User: The target is sulfiredoxin: MGLRAGGALGRAGADRGAREGPGPGGGAQGGSIHSGCIAAVHNVPMSVLIRPLPSVLDPAKVQSLVDTIRENPDSVPPIDVLWIKGAQGGDYFYSFGGCHRYAAYQQLQRETIPAKLVQSTISDLRVYLGSSTPDLQ

The starting nanobody, numbered sequentially, is: QVQLQESGGGLVQAGGSLRLSCTTSGFTSSILSMSWFRQAPGEEREFVGRILLFIDSTRYADSVKGRFTISRDNAKNTFYLQMNSLKTEDTAVYYCAARLPGEPYYYWGQGTQVTVSS

Modelled complex:
Amino acid sequence: MGLRAGGALGRAGADRGAREGPGPGGGAQGGSIHSGCIAAVHNVPMSVLIRPLPSVLDPAKVQSLVDTIRENPDSVPPIDVLWIKGAQGGDYFYSFGGCHRYAAYQQLQRETIPAKLVQSTISDLRVYLGSSTPDLQ
Amino acid sequence: QVQLQESGGGLVQAGGSLRLSCTTSGFTSSILSMSWFRQAPGEEREFVGRILLFIDSTRYADSVKGRFTISRDNAKNTFYLQMNSLKTEDTAVYYCAARLPGEPYYYWGQGTQVTVSS
Repeated sequence: MGLRAGGALGRAGADRGAREGPGPGGGAQGGSIHSGCIAAVHNVPMSVLIRPLPSVLDPAKVQSLVDTIRENPDSVPPIDVLWIKGAQGGDYFYSFGGCHRYAAYQQLQRETIPAKLVQSTISDLRVYLGSSTPDLQ
Repeated sequence: QVQLQESGGGLVQAGGSLRLSCTTSGFTSSILSMSWFRQAPGEEREFVGRILLFIDSTRYADSVKGRFTISRDNAKNTFYLQMNSLKTEDTAVYYCAARLPGEPYYYWGQGTQVTVSS
């Protein structure tokens, strides 16, 4: 039996037995909600990313992604990166998801990673870090 | 031996223009961003604007939008702050400040005085 993601949008585009979840397109729910900025995909330097939470990695998934990046990089979705403006205009690039993709690009020693930059706020960061959220300037 | 050196400050009449330069040297890795700050006597230091280098994105404080422009010349390792339609409220010491990837702090220049007379 097929499974539907909430919102009835994603389905796997591939015909295989591997566990392949559709990446949810991060559409705002329909209707009137509108972001004040458009998220864009960039080749973001790995060195600008801040990943403050530990990751639990499956080595087989990391290797599978390494192989995929070598053979068909366009099939690997970009990671999400929170682009946060500090109180004094600083720019901070936080990454929380995509740990297997991040690890694969790291293993391949790539300088950049395809990432969707999502303009975000300190309040968005606090969802992940709680009381450990730094005072960004 | 990272160094940032501002230049181009001086006295200018209100309504006039001035271009500040920030020359960088000694950086062993790519700069993430170059920012301009200013501090007037008796005031806290205030953000003016910045350029993010990997996407060439600029952002400005509301008080200077439309009047100030940040640019760069990679061949000269130099960043510029073009200041137009200057007001007496723009009088301050102006600093350039760089951030490197993965580092939370700024590297600061020594500052250059801008004085706008009425």

Structures and outcomes here are computed predictions, not laboratory measurements.

Is changing the binder's leucine 32 to tryptophan, isoleucine 55 to aspartate and arginine 99 to leucine a downgrade?

Reply: Yes, a large predicted downgrade. In the parent, these residues meet the target's Val48, His42 and Trp83, and Asp91 and Tyr92, respectively. The mutant cannot be placed reliably, and no single replacement can be blamed.

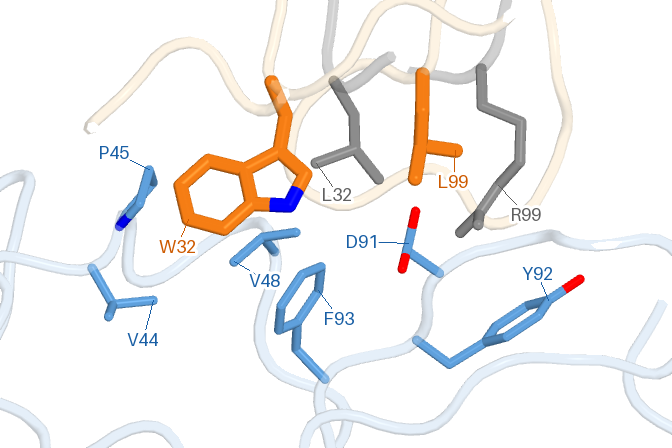
Leucine 32 to tryptophan and arginine 99 to leucine (old gray, new orange), near target Val48 and Asp91 (blue). Only one of the repeated predictions is pictured each time, with dashes for its possible hydrogen bonds; the discussion ignores those that don't recur across predictions.

User: Does arginine 99 to glutamine impair predicted binding?

Reply: No, predicted binding improves, making this the parent. This CDR3 position keeps its hydrogen bond to target Asp91's backbone and packs against Gly90 and Asp91 instead of Tyr92. The shorter side chain may let the binder settle closer, since contacts also appear with target Gln88 and Gln137.

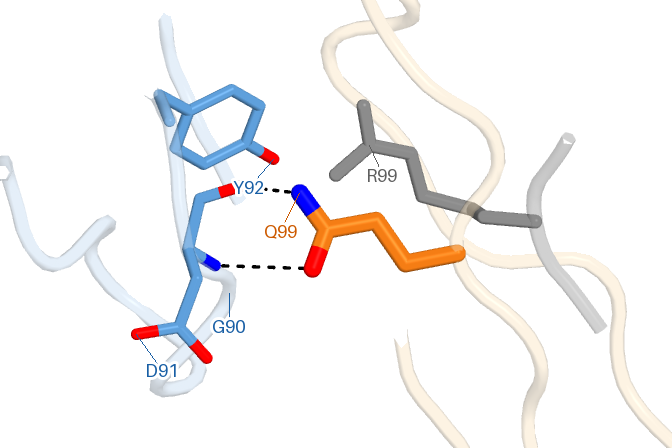
Arginine 99 to glutamine, near target Gly90, Asp91 and Tyr92.

User: Is weaker binding predicted for methionine 34 to isoleucine, glutamine 99 to arginine and proline 104 to arginine?

Reply: No, comparable binding is predicted, so the parent stays. Binder position 99 loses its hydrogen bond, while Arg104 rests on target Tyr92 and bonds to Asp135's backbone, perhaps compensating.

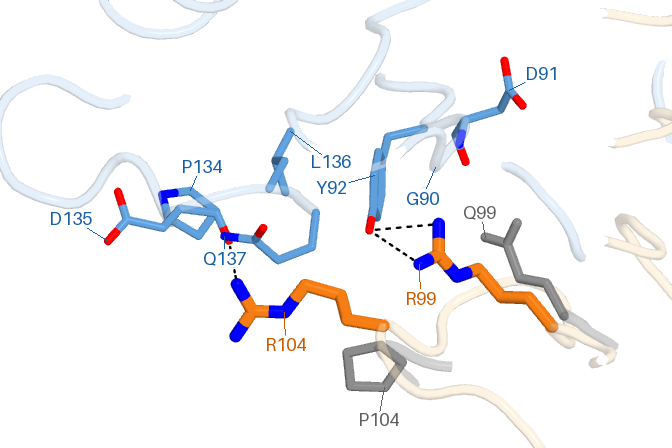
Proline 104 to arginine and glutamine 99 to arginine, near target Tyr92 and Asp135, with the parent overlaid on the new pose.

User: Should leucine 52 to tyrosine be considered a downgrade?

Reply: Yes, a severe one in the prediction. Leu52 in CDR2 nestles against target Trp83, Asp91 and Phe93. No dependable pose emerges with tyrosine, whose ring may be too bulky.

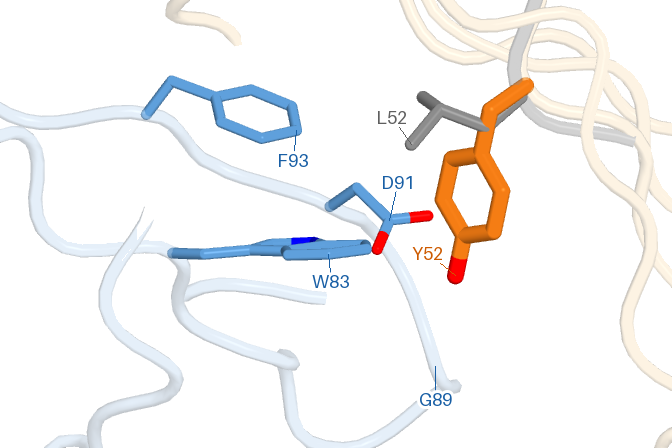
Leucine 52 to tyrosine, overlaid on the parent's pose near target Trp83 and Phe93.

User: Does glycine 102 to arginine impair modelled binding?

Reply: No, it improves modelled binding and is carried forward. Glycine only grazes target Ile50, whereas arginine packs against Ser47 and Ile50 and hydrogen-bonds to the backbone of Met46, Ser47 and Leu49. Its long reach and multiple donors plausibly suit these carbonyls.

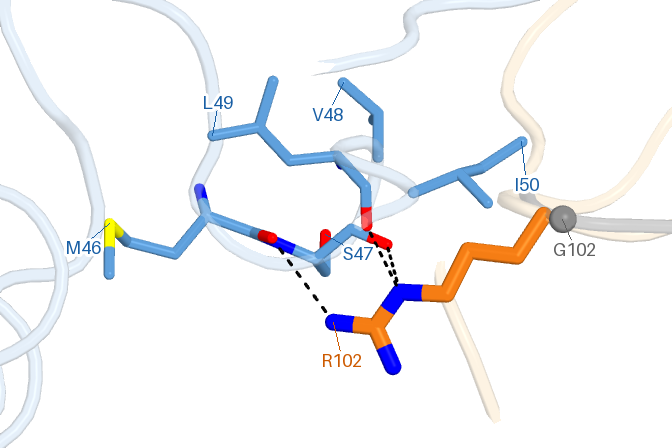
Glycine 102 to arginine, beside target Met46 through Ile50.

User: Would serine 57 to aspartate, threonine 58 to leucine and proline 104 to phenylalanine be expected to weaken binding?

Reply: No, better binding is expected, and this becomes the parent. Binder Phe104 trades backbone hydrogen bonds for hydrophobic contact with target Ile50, Tyr92 and Leu136. Binder Asp57 reaches target Trp83, while Leu58 makes no lasting contact. Their contributions cannot be separated.

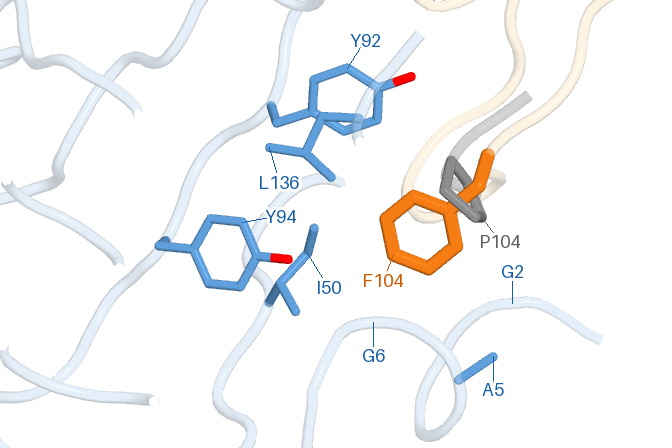
Proline 104 to phenylalanine, near target Ile50, Tyr92 and Leu136.

User: Is the mutant with serine 33 to threonine, methionine 34 to valine and tyrosine 106 to asparagine a downgrade?

Reply: No, the prediction is essentially a lateral move, and the parent stays. Binder Thr33 gains packing against target Asp91, but Asn106 lacks tyrosine's bonds to the target backbone at Gln88 and Gly90. These effects may cancel.

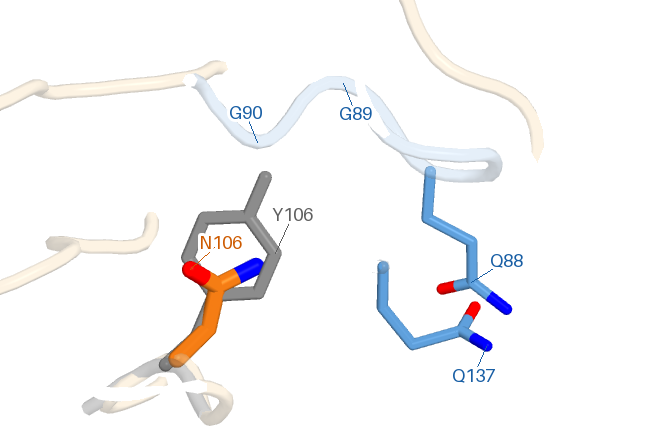
Tyrosine 106 to asparagine, near target Gln88 and Gly90.

User: Do arginine 59 to histidine, glutamine 99 to lysine and phenylalanine 104 to tryptophan impair computed binding?

Reply: Yes, predicted binding suffers greatly. Binder His59 only brushes target Lys85, Lys99 loses the bond to target Asp91, and Trp104 fails to hold phenylalanine's hydrophobic patch. Any of these could matter.

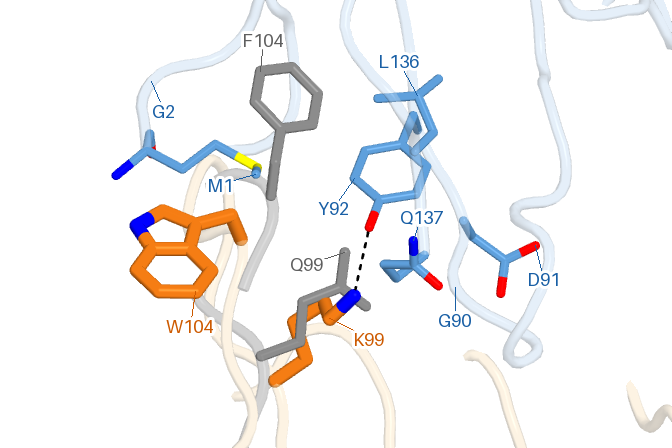
Phenylalanine 104 to tryptophan and glutamine 99 to lysine, near target Asp91, Tyr92 and Leu136.

User: Is weaker binding predicted for leucine 52 to valine?

Reply: Yes, much weaker binding is predicted. Valine still touches target Asp91 but misses Trp83 and Phe93. With tyrosine also faring badly, the site appears to need leucine's size and shape.

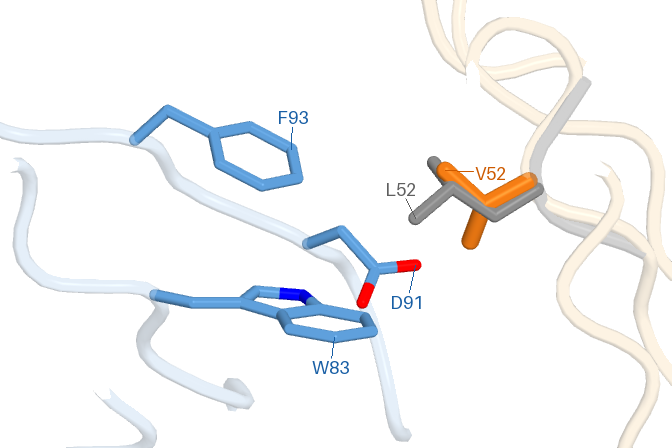
Leucine 52 to valine, near target Trp83, Asp91 and Phe93.

User: Do glutamine 99 to leucine, arginine 102 to threonine and tyrosine 106 to aspartate amount to a downgrade?

Reply: Yes, a major predicted downgrade. All three parent residues hydrogen-bond to the target's backbone. Losing those bonds is a plausible cause, though the mutant's pose is too uncertain to tell.

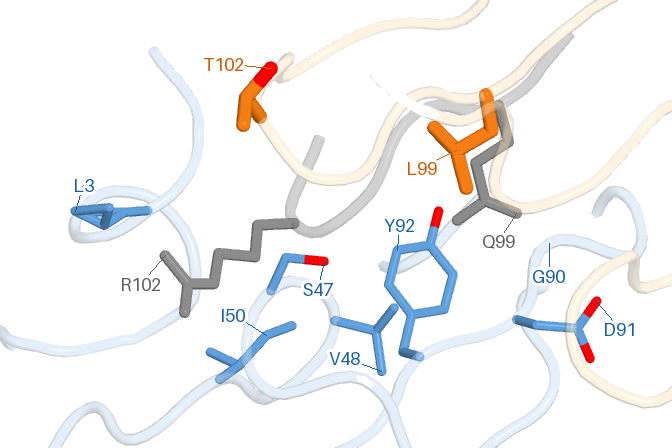
Arginine 102 to threonine and glutamine 99 to leucine, overlaid on the parent's pose near target Ser47 and Asp91.

User: Do serine 33 to threonine, methionine 34 to valine and tyrosine 105 to serine impair predicted binding?

Reply: No, computed binding improves, and all three are kept. Thr33 in CDR1 again presses against target Asp91, this time with binder Tyr106 intact. Binder positions 34 and 105 make no stable contact before or after, so contacts cannot explain any part they play.

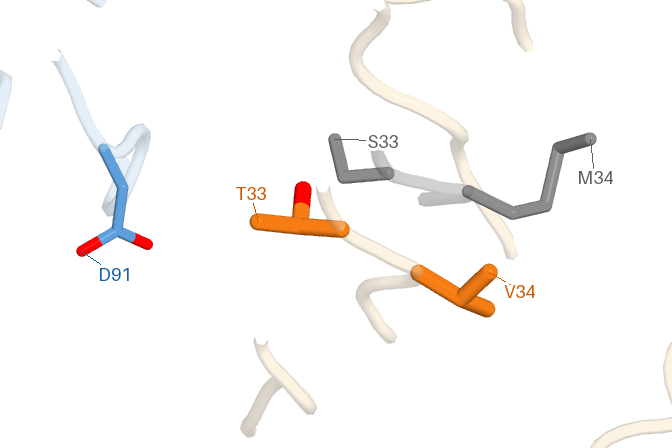
Serine 33 to threonine and methionine 34 to valine, with target Asp91.

User: Would the arginine 102 to isoleucine mutant be expected to bind less well?

Reply: Yes, far weaker binding is predicted. Isoleucine merely skims target Ser47, and its side chain cannot donate hydrogen bonds. As with glycine, this suggests that arginine's grip on the backbone matters.

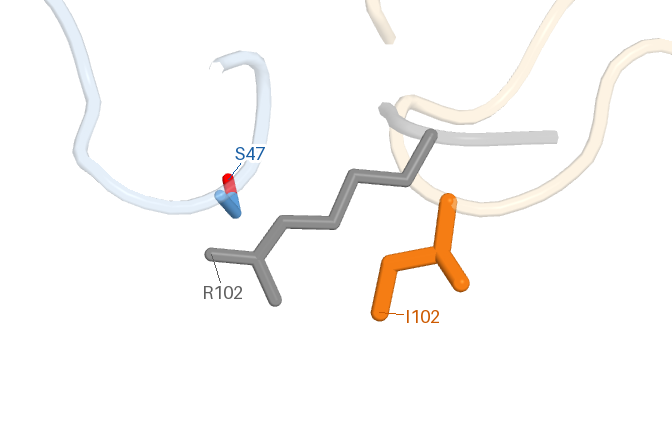
Arginine 102 to isoleucine, near target Ser47, with the parent overlaid on the new pose.

User: Should aspartate 57 to phenylalanine count as a downgrade?

Reply: Yes, a steep one is predicted. Both residues touch target Trp83, but the pose shifts, separating binder Phe47 from target Gly89 and binder Phe104 from target Ile50. The larger ring may push the binder out of position.

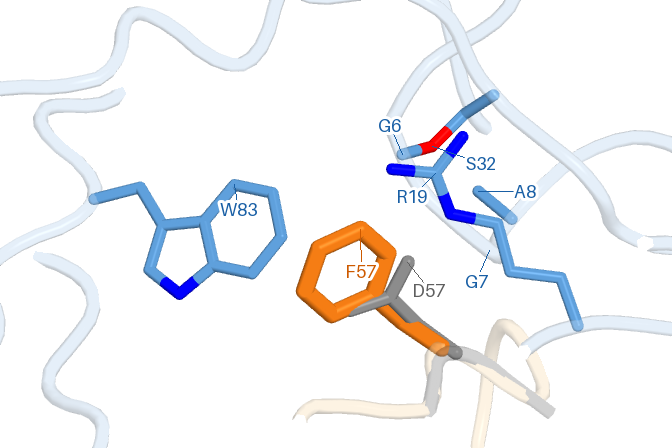
Aspartate 57 to phenylalanine, near target Trp83, with the parent overlaid on the new pose.

User: Is arginine 50 to tyrosine expected to impair binding?

Reply: Yes, modelled binding is badly impaired. Arg50 in CDR2 forms a salt bridge with target Asp91. Tyrosine hydrogen-bonds to target Lys85 and Asp91, but apparently cannot make up for the missing charge, and packing is lost elsewhere.

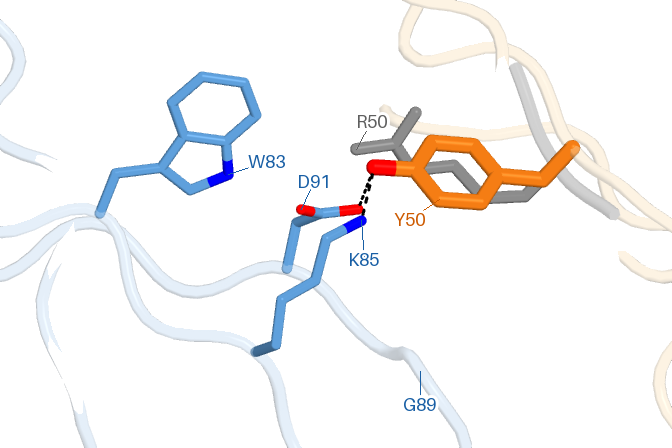
Arginine 50 to tyrosine, near target Lys85 and Asp91.

User: Is weaker binding predicted for phenylalanine 54 to proline, arginine 59 to glycine and glutamine 99 to tyrosine?

Reply: Yes, far weaker binding is predicted, with no trustworthy pose. The parent's Phe54 covers target Val44, Pro45, Phe93 and Leu117. Proline probably cannot fill that patch, though the other replacements also alter contacting residues.

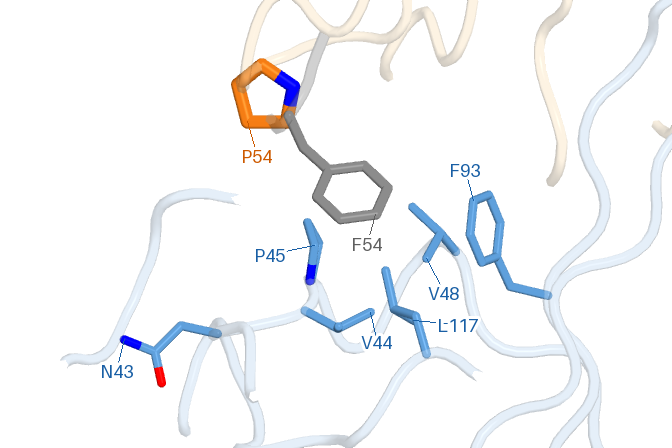
Phenylalanine 54 to proline, overlaid on the parent's pose near target Val44, Pro45 and Phe93.

User: Is combining phenylalanine 54 to histidine, arginine 59 to tyrosine and glutamine 99 to tryptophan a downgrade?

Reply: Yes, a large predicted downgrade, again without a reliable placement. Histidine may be too polar for that patch, tyrosine may lose the bond to target Gly89, or tryptophan may crowd target Asp91.

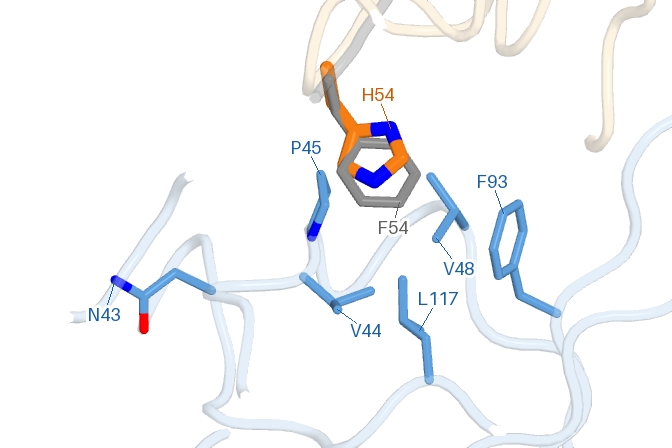
Phenylalanine 54 to histidine, overlaid on the parent's pose near target Val44, Phe93 and Leu117.

User: Which design comes out best, and what does this target want?

Reply: The parent that gains Thr33, Val34 and Ser105, while carrying Asp57, Leu58, Gln99, Arg102 and Phe104, is predicted to bind far better than the start: QVQLQESGGGLVQAGGSLRLSCTTSGFTSSILTVSWFRQAPGEEREFVGRILLFIDDLRYADSVKGRFTISRDNAKNTFYLQMNSLKTEDTAVYYCAAQLPREFSYYWGQGTQVTVSS

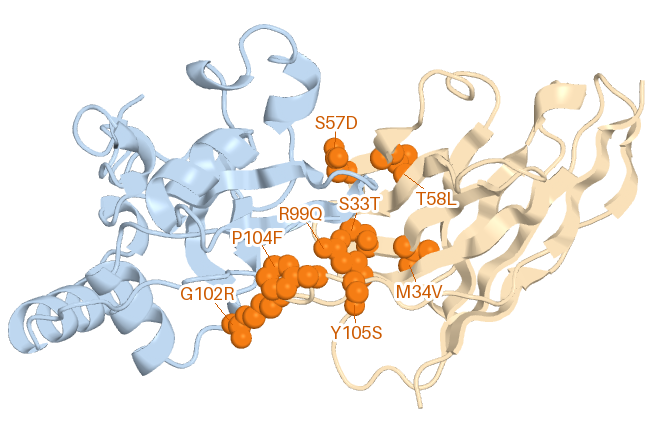
The final complex, with the target pale blue, the binder pale orange and changed side chains as orange spheres.

The predictions favor well-fitted hydrophobic side chains: binder Leu52 against target Trp83 and Phe93, Phe54 on the patch around target Val44, and Phe104 against target Ile50, Tyr92 and Leu136. Of these, only Leu52 is tested alone.

They also favor a positive charge at binder position 50, facing target Asp91, and hydrogen bonds to the target's backbone from Gln99, Arg102 and probably Tyr106. They argue against resizing binder Leu52, putting a bulky ring at position 57, or giving up the arginine at 50 or 102.